Nanobody variants against a Pseudorhodoferax ATPase

The target is an ATPase with chaperone activity from Pseudorhodoferax.

Target sequence, possibly one domain of the protein: MEDPNQTIIPAAFMALYSANGRPTATRAHVEARHDLCEDMAAQMTTLCDSLEHRHDLSKEEVLRRCWMGLLQDGSGVEPPEANWVVARTAELLEWPQPAFLQPAA

Starting nanobody, numbered sequentially rather than by an antibody scheme: EVQLVESGGGLVQPGGSLTLSCAASGFIDVLDPLAWYRQAPGKKRELVAAIVLRSFTEYMDSVKGRFTISRDNAKNSVYLQMNSLRAEDTAVYYCARLDIRDLSVLSWGQGTLVTVSS

In silico complex, binder last:
């Protein structure tokens, strides 16, 4: 188990709490949100593995359905956080990043 | 401790419909799978339908196209719409909360009886 990043938050996650180059929340708040989202991504890897096998779906379709589920009320994350969770889930699984999360070129 | 309470069971004619409801007494994690099981007399309890994140559903083959599972996270509730009911659907129906890792049951409801008879 690795615990080196109590003080390190990925740049992509920090960006969710920045506007015009300035923070929009306290460091402690961002750390708590990152902990929650990272835990959710870790749990979601288990779910995605199970769903891919049980439903005979492509990896991208599994991720898309998980993403849609997180966007529902009562998920516990905000929409930008849901995007991050799904991207992080794909990263942890070594799956391709889904096209639906990528900005237009 | 989360308690699950089923309702909506009853006596119905073949071809009829029922809606089962299951209400939780507290918060249910959005990632927890929720399911309906049933147990007919003399048979093992079997999975009828399961739902995860409202976007993934699974049904036993004999109920596909006739039953629909849904959940409402804001109300801590899960539902089973049962249409085109058959005598073989007669059973006690149980709501369940499952462990995401292995789909084992973490908690059971007390059950609601559905009887399909002419």
């Amino acid at each position: 188990m690795e615990d080196p990043n109590q003080t390190i938050i990925p740049a992509a996650f920090m960006a969710l709490y920045s506007a015009n180059g300035r923070p929009t929340a306290t460091r402690a708040h961002v750390e708590a949100r990152h902990d929650l989202c990272e835990d959710m991504a870790a749990q979601m890897t288990t779910l995605c593995d199970s769903l891919e096998h049980r439903h005979d779906l492509s990896k991208e379709e599994v991720l898309r359905r998980c993403w849609m589920g997180l966007l529902q009320d009562g998920s516990g994350v905000e929409p930008p956080e849901a995007n991050w969770v799904v991207a992080r889930t794909a990263e942890l699984l070594e799956w391709p990043q889904p096209a639906f999360l990528q900005p237009a070129a | 401790e989360v308690q699950l309470v089923e309702s909506g069971g009853g006596l119905v004619q073949p071809g009829g419909s029922l809606t089962l409801s299951c209400a939780a007494s507290g918060f249910i994690d959005v990632l927890d799978p929720l399911a309906w099981y049933r147990q007919a007399p003399g048979k093992k309890r079997e999975l009828v339908a399961a739902i995860v994140l409202r976007s993934f559903t699974e049904y036993m083959d004999s109920v596909k196209g006739r039953f629909t599972i849904s959940r409402d996270n804001a109300k801590n509730s899960v539902y089973l719409q049962m249409n085109s009911l058959r005598a073989e659907d007669t059973a006690v129906y149980y709501c369940a909360r499952l462990d995401i890792r292995d789909l084992s049951v973490l908690s059971w409801g007390q059950g609601t009886l559905v009887t399909v008879s002419s």

All structures and binding effects described here are predicted by computation, and none has been measured.

Q: In the starting nanobody, the first parent, L53 of CDR2 rests against target L47, C66 and G69. What does the mutation L53N do?

A: It is predicted to weaken binding, so leucine stays. The variant has no reliably modelled pose, but a polar amide is probably a poor substitute for leucine on this largely nonpolar helical surface.

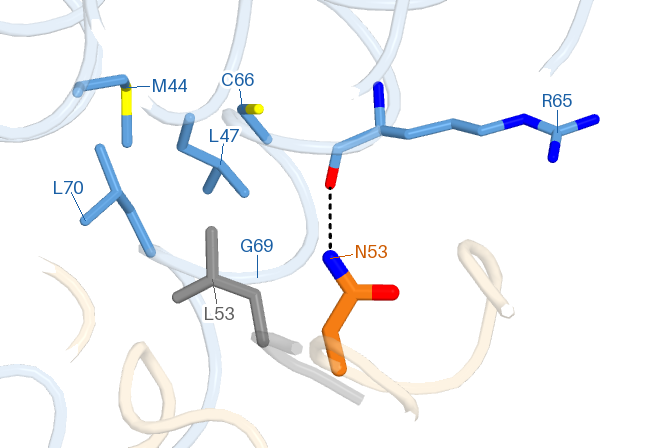
L53N is shown with target M44, L47, R65, C66, G69 and L70, with the old side chain in gray, the new one in orange and target residues in blue. Here and below, any dashes link polar atoms that lie close in one sampled model; some don't hold up in repeat predictions, and the text doesn't count them.

Q: Binder F56, also in CDR2, lies among target L51, V62, R65 and C66. How does F56Y fare?

A: Predicted binding is weaker, and the parent is kept. The placement of this variant is too uncertain to assign contacts. Tyrosine adds only a hydroxyl, which may be costly to bury among these side chains.

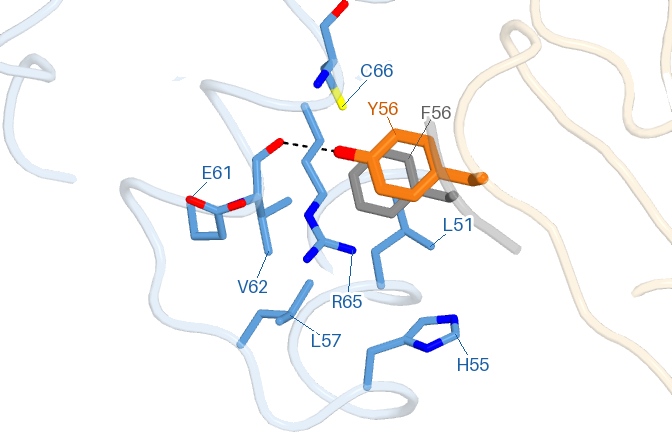
F56Y is shown with target L51, H55, L57, E61, V62, R65 and C66.

Q: What if L53T puts threonine where the binder's leucine meets target L47, C66 and G69?

A: The calculation disfavors it, and L53 remains. Again no trustworthy pose emerges. Threonine is shorter and more polar than leucine, so it plausibly covers the patch less well.

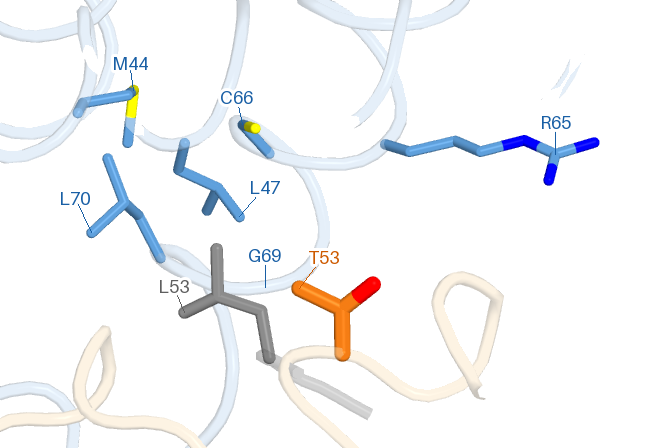
L53T is shown with target M44, L47, R65, C66, G69 and L70.

Q: In CDR3, binder L103 leans on target R54. What is the effect of L103I?

A: Predicted binding is about the same, and the mutation is not carried forward. Isoleucine gives up the contact with target R54 and only grazes S50, which suggests that leucine's packing there contributes little.

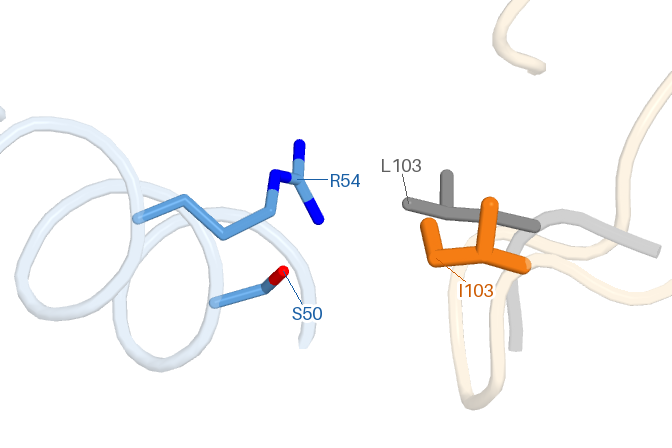
L103I is shown with target S50 and R54.

Q: Binder S55 in CDR2 sits against target R65 and hydrogen-bonds to its backbone. What comes of S55T?

A: Predicted binding is much stronger, and this variant becomes the parent. Threonine keeps both interactions with target R65 and also reaches M68. Its extra methyl group probably adds nonpolar contact while the hydroxyl continues to bond to the helix.

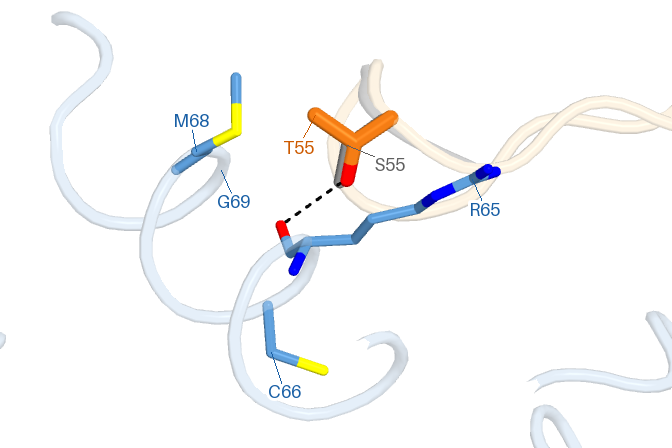
S55T is shown with target R65, C66, M68 and G69.

Q: Binder E58 in CDR2 forms a salt bridge with target R54. How does E58N compare with the new parent?

A: It is disfavored by the calculation, so glutamate stays. Asparagine loses the salt bridge and merely brushes target H55. The shorter, neutral side chain seems to lack both the reach and the charge to pair with the arginine.

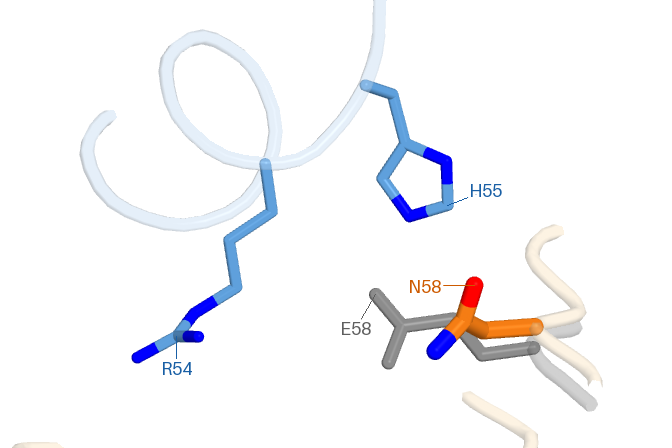
E58N is shown with target R54 and H55.

Q: The binder has its own R54, in CDR2, which touches and hydrogen-bonds to Q72 in a target loop. What happens with R54N?

A: This step is predicted to strengthen binding, and the parent now carries R54N/S55T. Asparagine makes the same kinds of contact with target Q72, so the contacts do not explain the gain. One possibility is that a short amide gives up less freedom than a long, flexible arginine when it forms the bond.

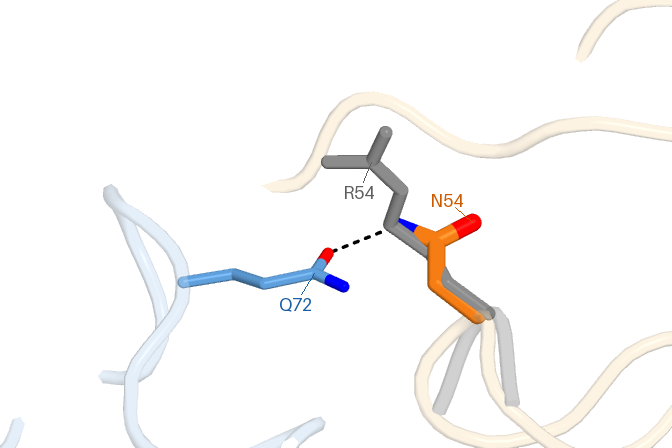
Binder R54N is shown with target Q72.

Q: In this parent, binder F56 is surrounded by target L51, H55, L57, V62, R65 and C66. What does F56I change?

A: Predicted binding is far weaker, and F56 is retained. Isoleucine reaches only target L51 and R65. Nearby, binder N54 loses its hydrogen bond to target Q72, and binder T55 trades its packing against target R65 for G69. A smaller, branched side chain apparently cannot fill the ring's space, and the neighboring loop residues may shift as a result.

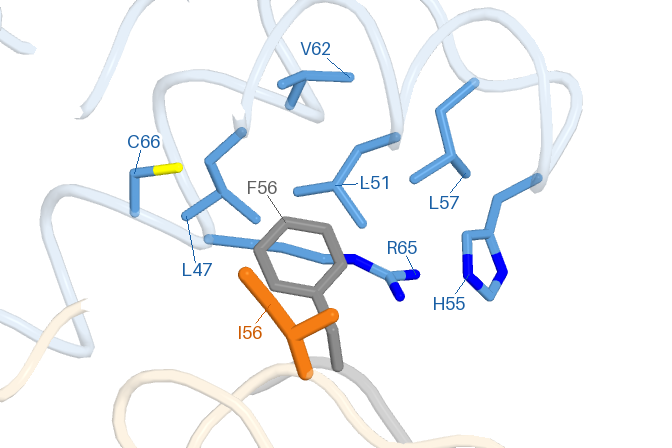
F56I is shown with target L47, L51, H55, L57, V62, R65 and C66.

Q: Binder L53 now contacts target C66 and G69. How does the calculation treat L53H?

A: It strongly disfavors the mutation, leaving the parent unchanged. No dependable pose is available to interpret. Taken with asparagine and threonine, the polar histidine ring suggests that the surface around target G69 prefers a nonpolar partner shaped like leucine.

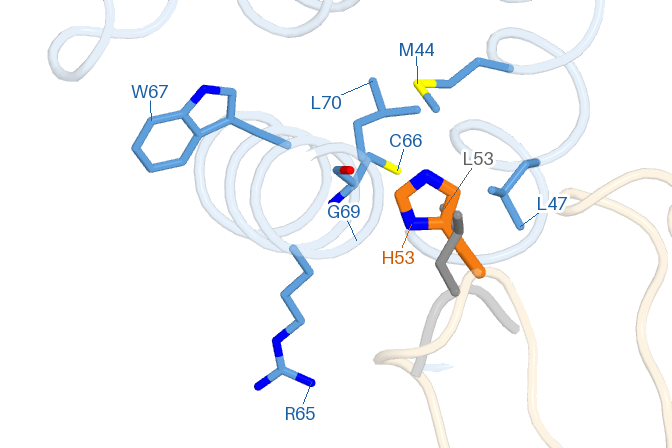
L53H is shown with target M44, L47, R65, C66, W67, G69 and L70.

Q: What does F56Y do in the R54N/S55T parent, where the phenylalanine touches target L51, H55, L57, V62, R65 and C66?

A: It is predicted to weaken binding greatly and is dropped. Tyrosine stays against target L51, R65 and C66 and hydrogen-bonds to the V62 backbone, but the packing with H55, L57 and V62 is gone. Binder L53 picks up target L47. Accommodating the hydroxyl probably displaces the ring, at a cost the new bond does not repay.

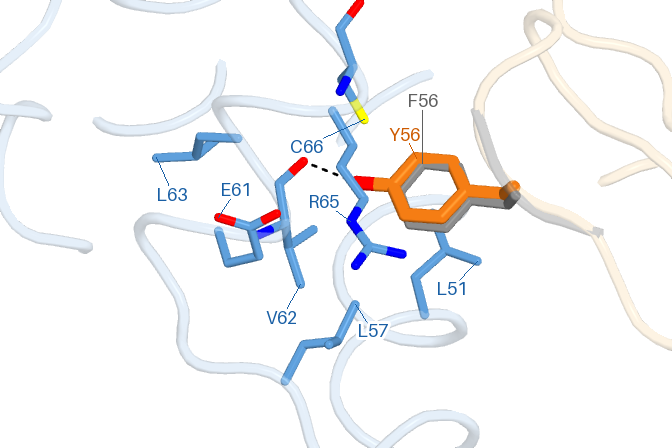
F56Y is shown with target L51, L57, E61, V62, L63, R65 and C66.

Q: Binder T55 hydrogen-bonds to the backbone of target R65 and nestles against R65 and M68. What follows from T55D?

A: Predicted binding is much weaker, so threonine stays. Aspartate still touches target R65 but loses the hydrogen bond and the M68 contact. A likely reason is that a carboxylate cannot donate a hydrogen bond to a backbone carbonyl and offers no methyl group. Having an arginine nearby does not appear to compensate.

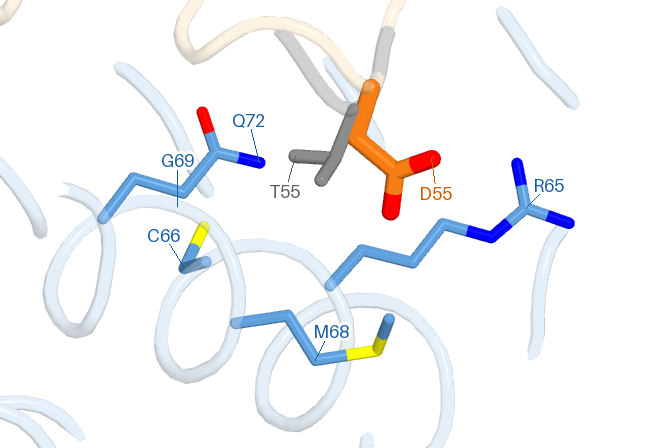
T55D is shown with target R65, C66, M68, G69 and Q72.

Q: And T55I, which replaces the same threonine at target R65 and M68 with another beta-branched residue?

A: The calculation disfavors it heavily, and the parent stands. Isoleucine touches target R65 without the backbone bond or the M68 contact, and binder F56 loses target H55 and V62. Binder D29 gains a hydrogen bond to target Q43 and binder L53 reaches target L47, but these do not offset the losses. Threonine's hydroxyl and small size seem to matter more than branching alone.

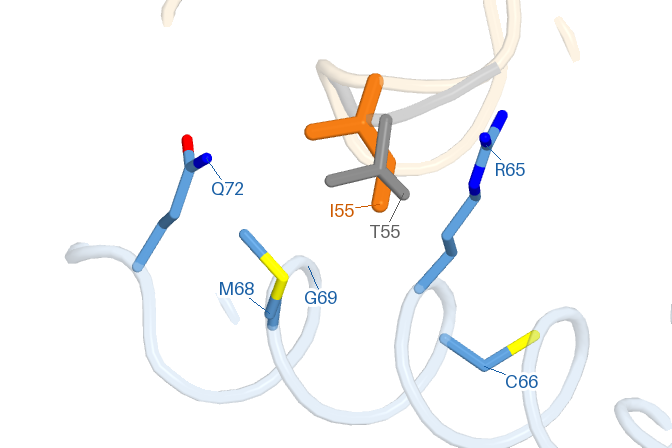
T55I is shown with target R65, C66, M68, G69 and Q72.

Q: T55N puts an amide in place of the threonine that bonds to target R65 and touches M68. What is the result?

A: Predicted binding is weaker, and T55 is kept. Asparagine preserves the backbone bond and packing at target R65 but misses M68. Elsewhere, binder L53 meets target L47, and framework A74 meets target D73. As with serine, the bond without the M68 contact appears to fall short of what threonine supplies.

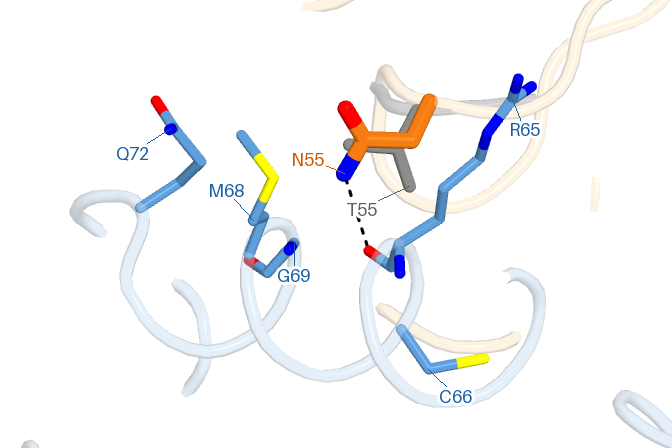
T55N is shown with target R65, C66, M68, G69 and Q72.

Q: Binder I100 in CDR3 lies against target L47. Where does I100L lead?

A: Predicted binding is essentially unchanged, and isoleucine remains. Leucine contacts target Q43 and T46 instead of L47, apparently exchanging one part of the helix for another of similar value.

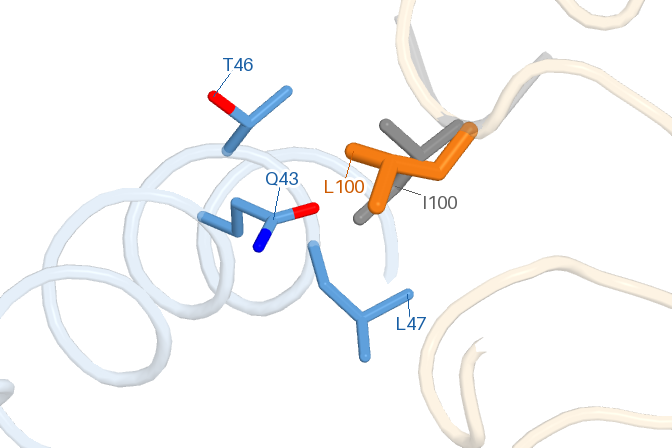
I100L is shown with target Q43, T46 and L47.

Q: Binder L103 still rests on target R54. What does L103F bring?

A: It is strongly favored by the calculation, and the parent becomes R54N/S55T/L103F. Phenylalanine also lies against target R54, while new contacts appear elsewhere: binder L31 with target L47, binder V52 with target L51, and binder I100 with target T46. A flat ring may cover the arginine better than leucine or isoleucine can, and may help seat the other binding residues.

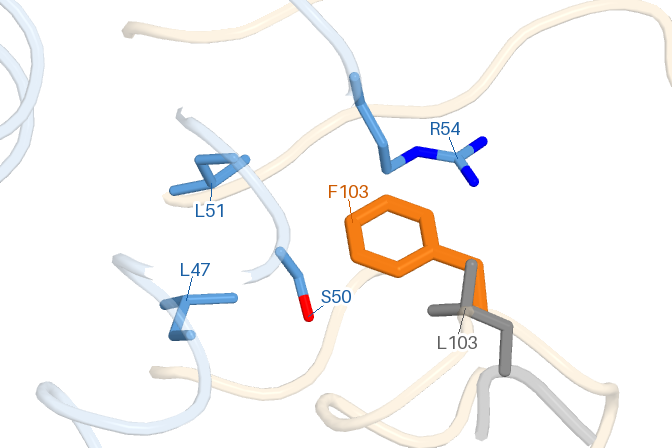
L103F is shown with target L47, S50, L51 and R54.

Q: Besides its salt bridge to target R54, binder E58 now touches and hydrogen-bonds to target H55. How does E58Y perform?

A: The mutation is predicted to weaken binding and is not kept. Tyrosine finds no consistent partner on the target, although the backbone of binder T55 gains a hydrogen bond to target R65. Since both a small and a large neutral replacement fall short, glutamate's charge is probably what this site prefers.

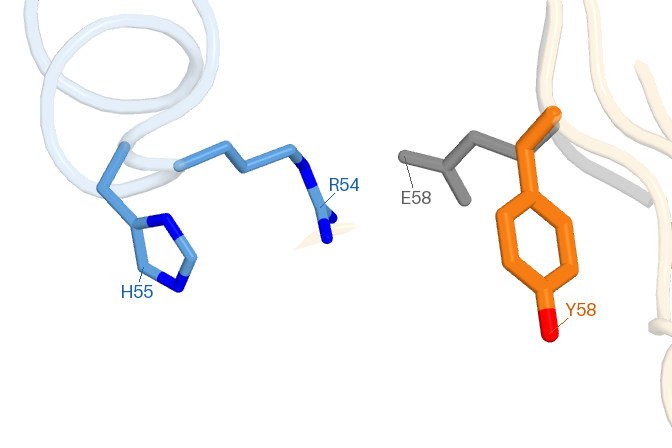
E58Y is shown with target R54 and H55.

Q: With F103 present, binder I100 contacts target Q43, T46 and L47, and its backbone hydrogen-bonds to target S50. What does I100L do here?

A: The calculation shows no clear preference, so the parent is retained. Leucine keeps target Q43 and T46 but loses L47 and the S50 bond, while the backbone of binder T55 gains a bond to target R65. These changes may roughly cancel, and the position seems to tolerate either isomer.

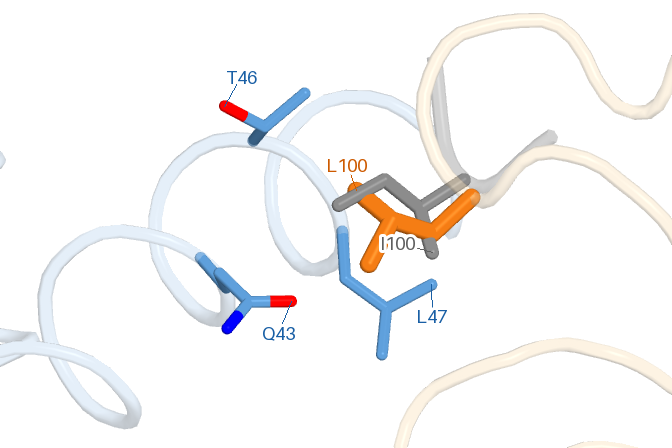
I100L is shown in the F103 parent with target Q43, T46 and L47.

The best design of the series is R54N/S55T/L103F. Its predicted binding is far stronger than that of the starting nanobody, and its interface is modelled with confidence.

Final sequence: EVQLVESGGGLVQPGGSLTLSCAASGFIDVLDPLAWYRQAPGKKRELVAAIVLNTFTEYMDSVKGRFTISRDNAKNSVYLQMNSLRAEDTAVYYCARLDIRDFSVLSWGQGTLVTVSS

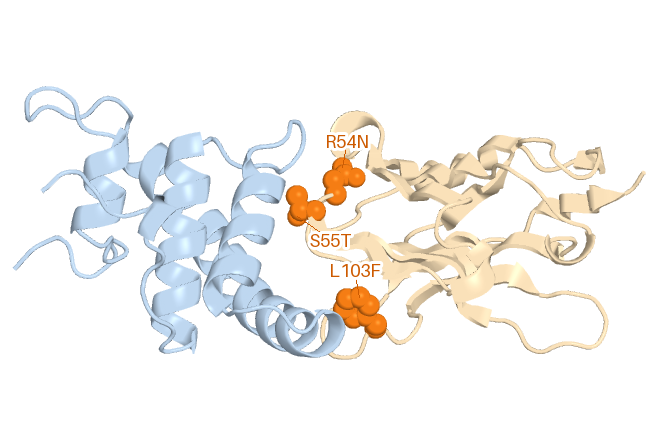
The whole final complex is shown with the target in pale blue, the binder in pale orange and the side chains changed by R54N/S55T/L103F as orange spheres.

Q: What does this target want from a binder?

A: The predictions favor a closely fitted CDR2. Position 56 does best with phenylalanine, set among target L51, H55, L57, V62, R65 and C66, and position 53 with leucine over target C66 and G69. Threonine at 55 combines a hydrogen bond to the target R65 backbone with contact at M68. At 54, asparagine is preferred over arginine as the partner of target Q72.

Target R54 is best met by both an acid and an aromatic ring, binder E58 and F103. Position 100 accepts either isoleucine or leucine. In the final model, binder L31 and V52 add nonpolar contact around target L47, and the CDR3 backbone bonds to target S50, though no step isolates their contributions.

The predictions argue against polar residues at 53, isoleucine or tyrosine at 56, and loss of the negative charge at 58. At 55 they disfavor side chains that miss target M68, especially those that also lose the backbone bond.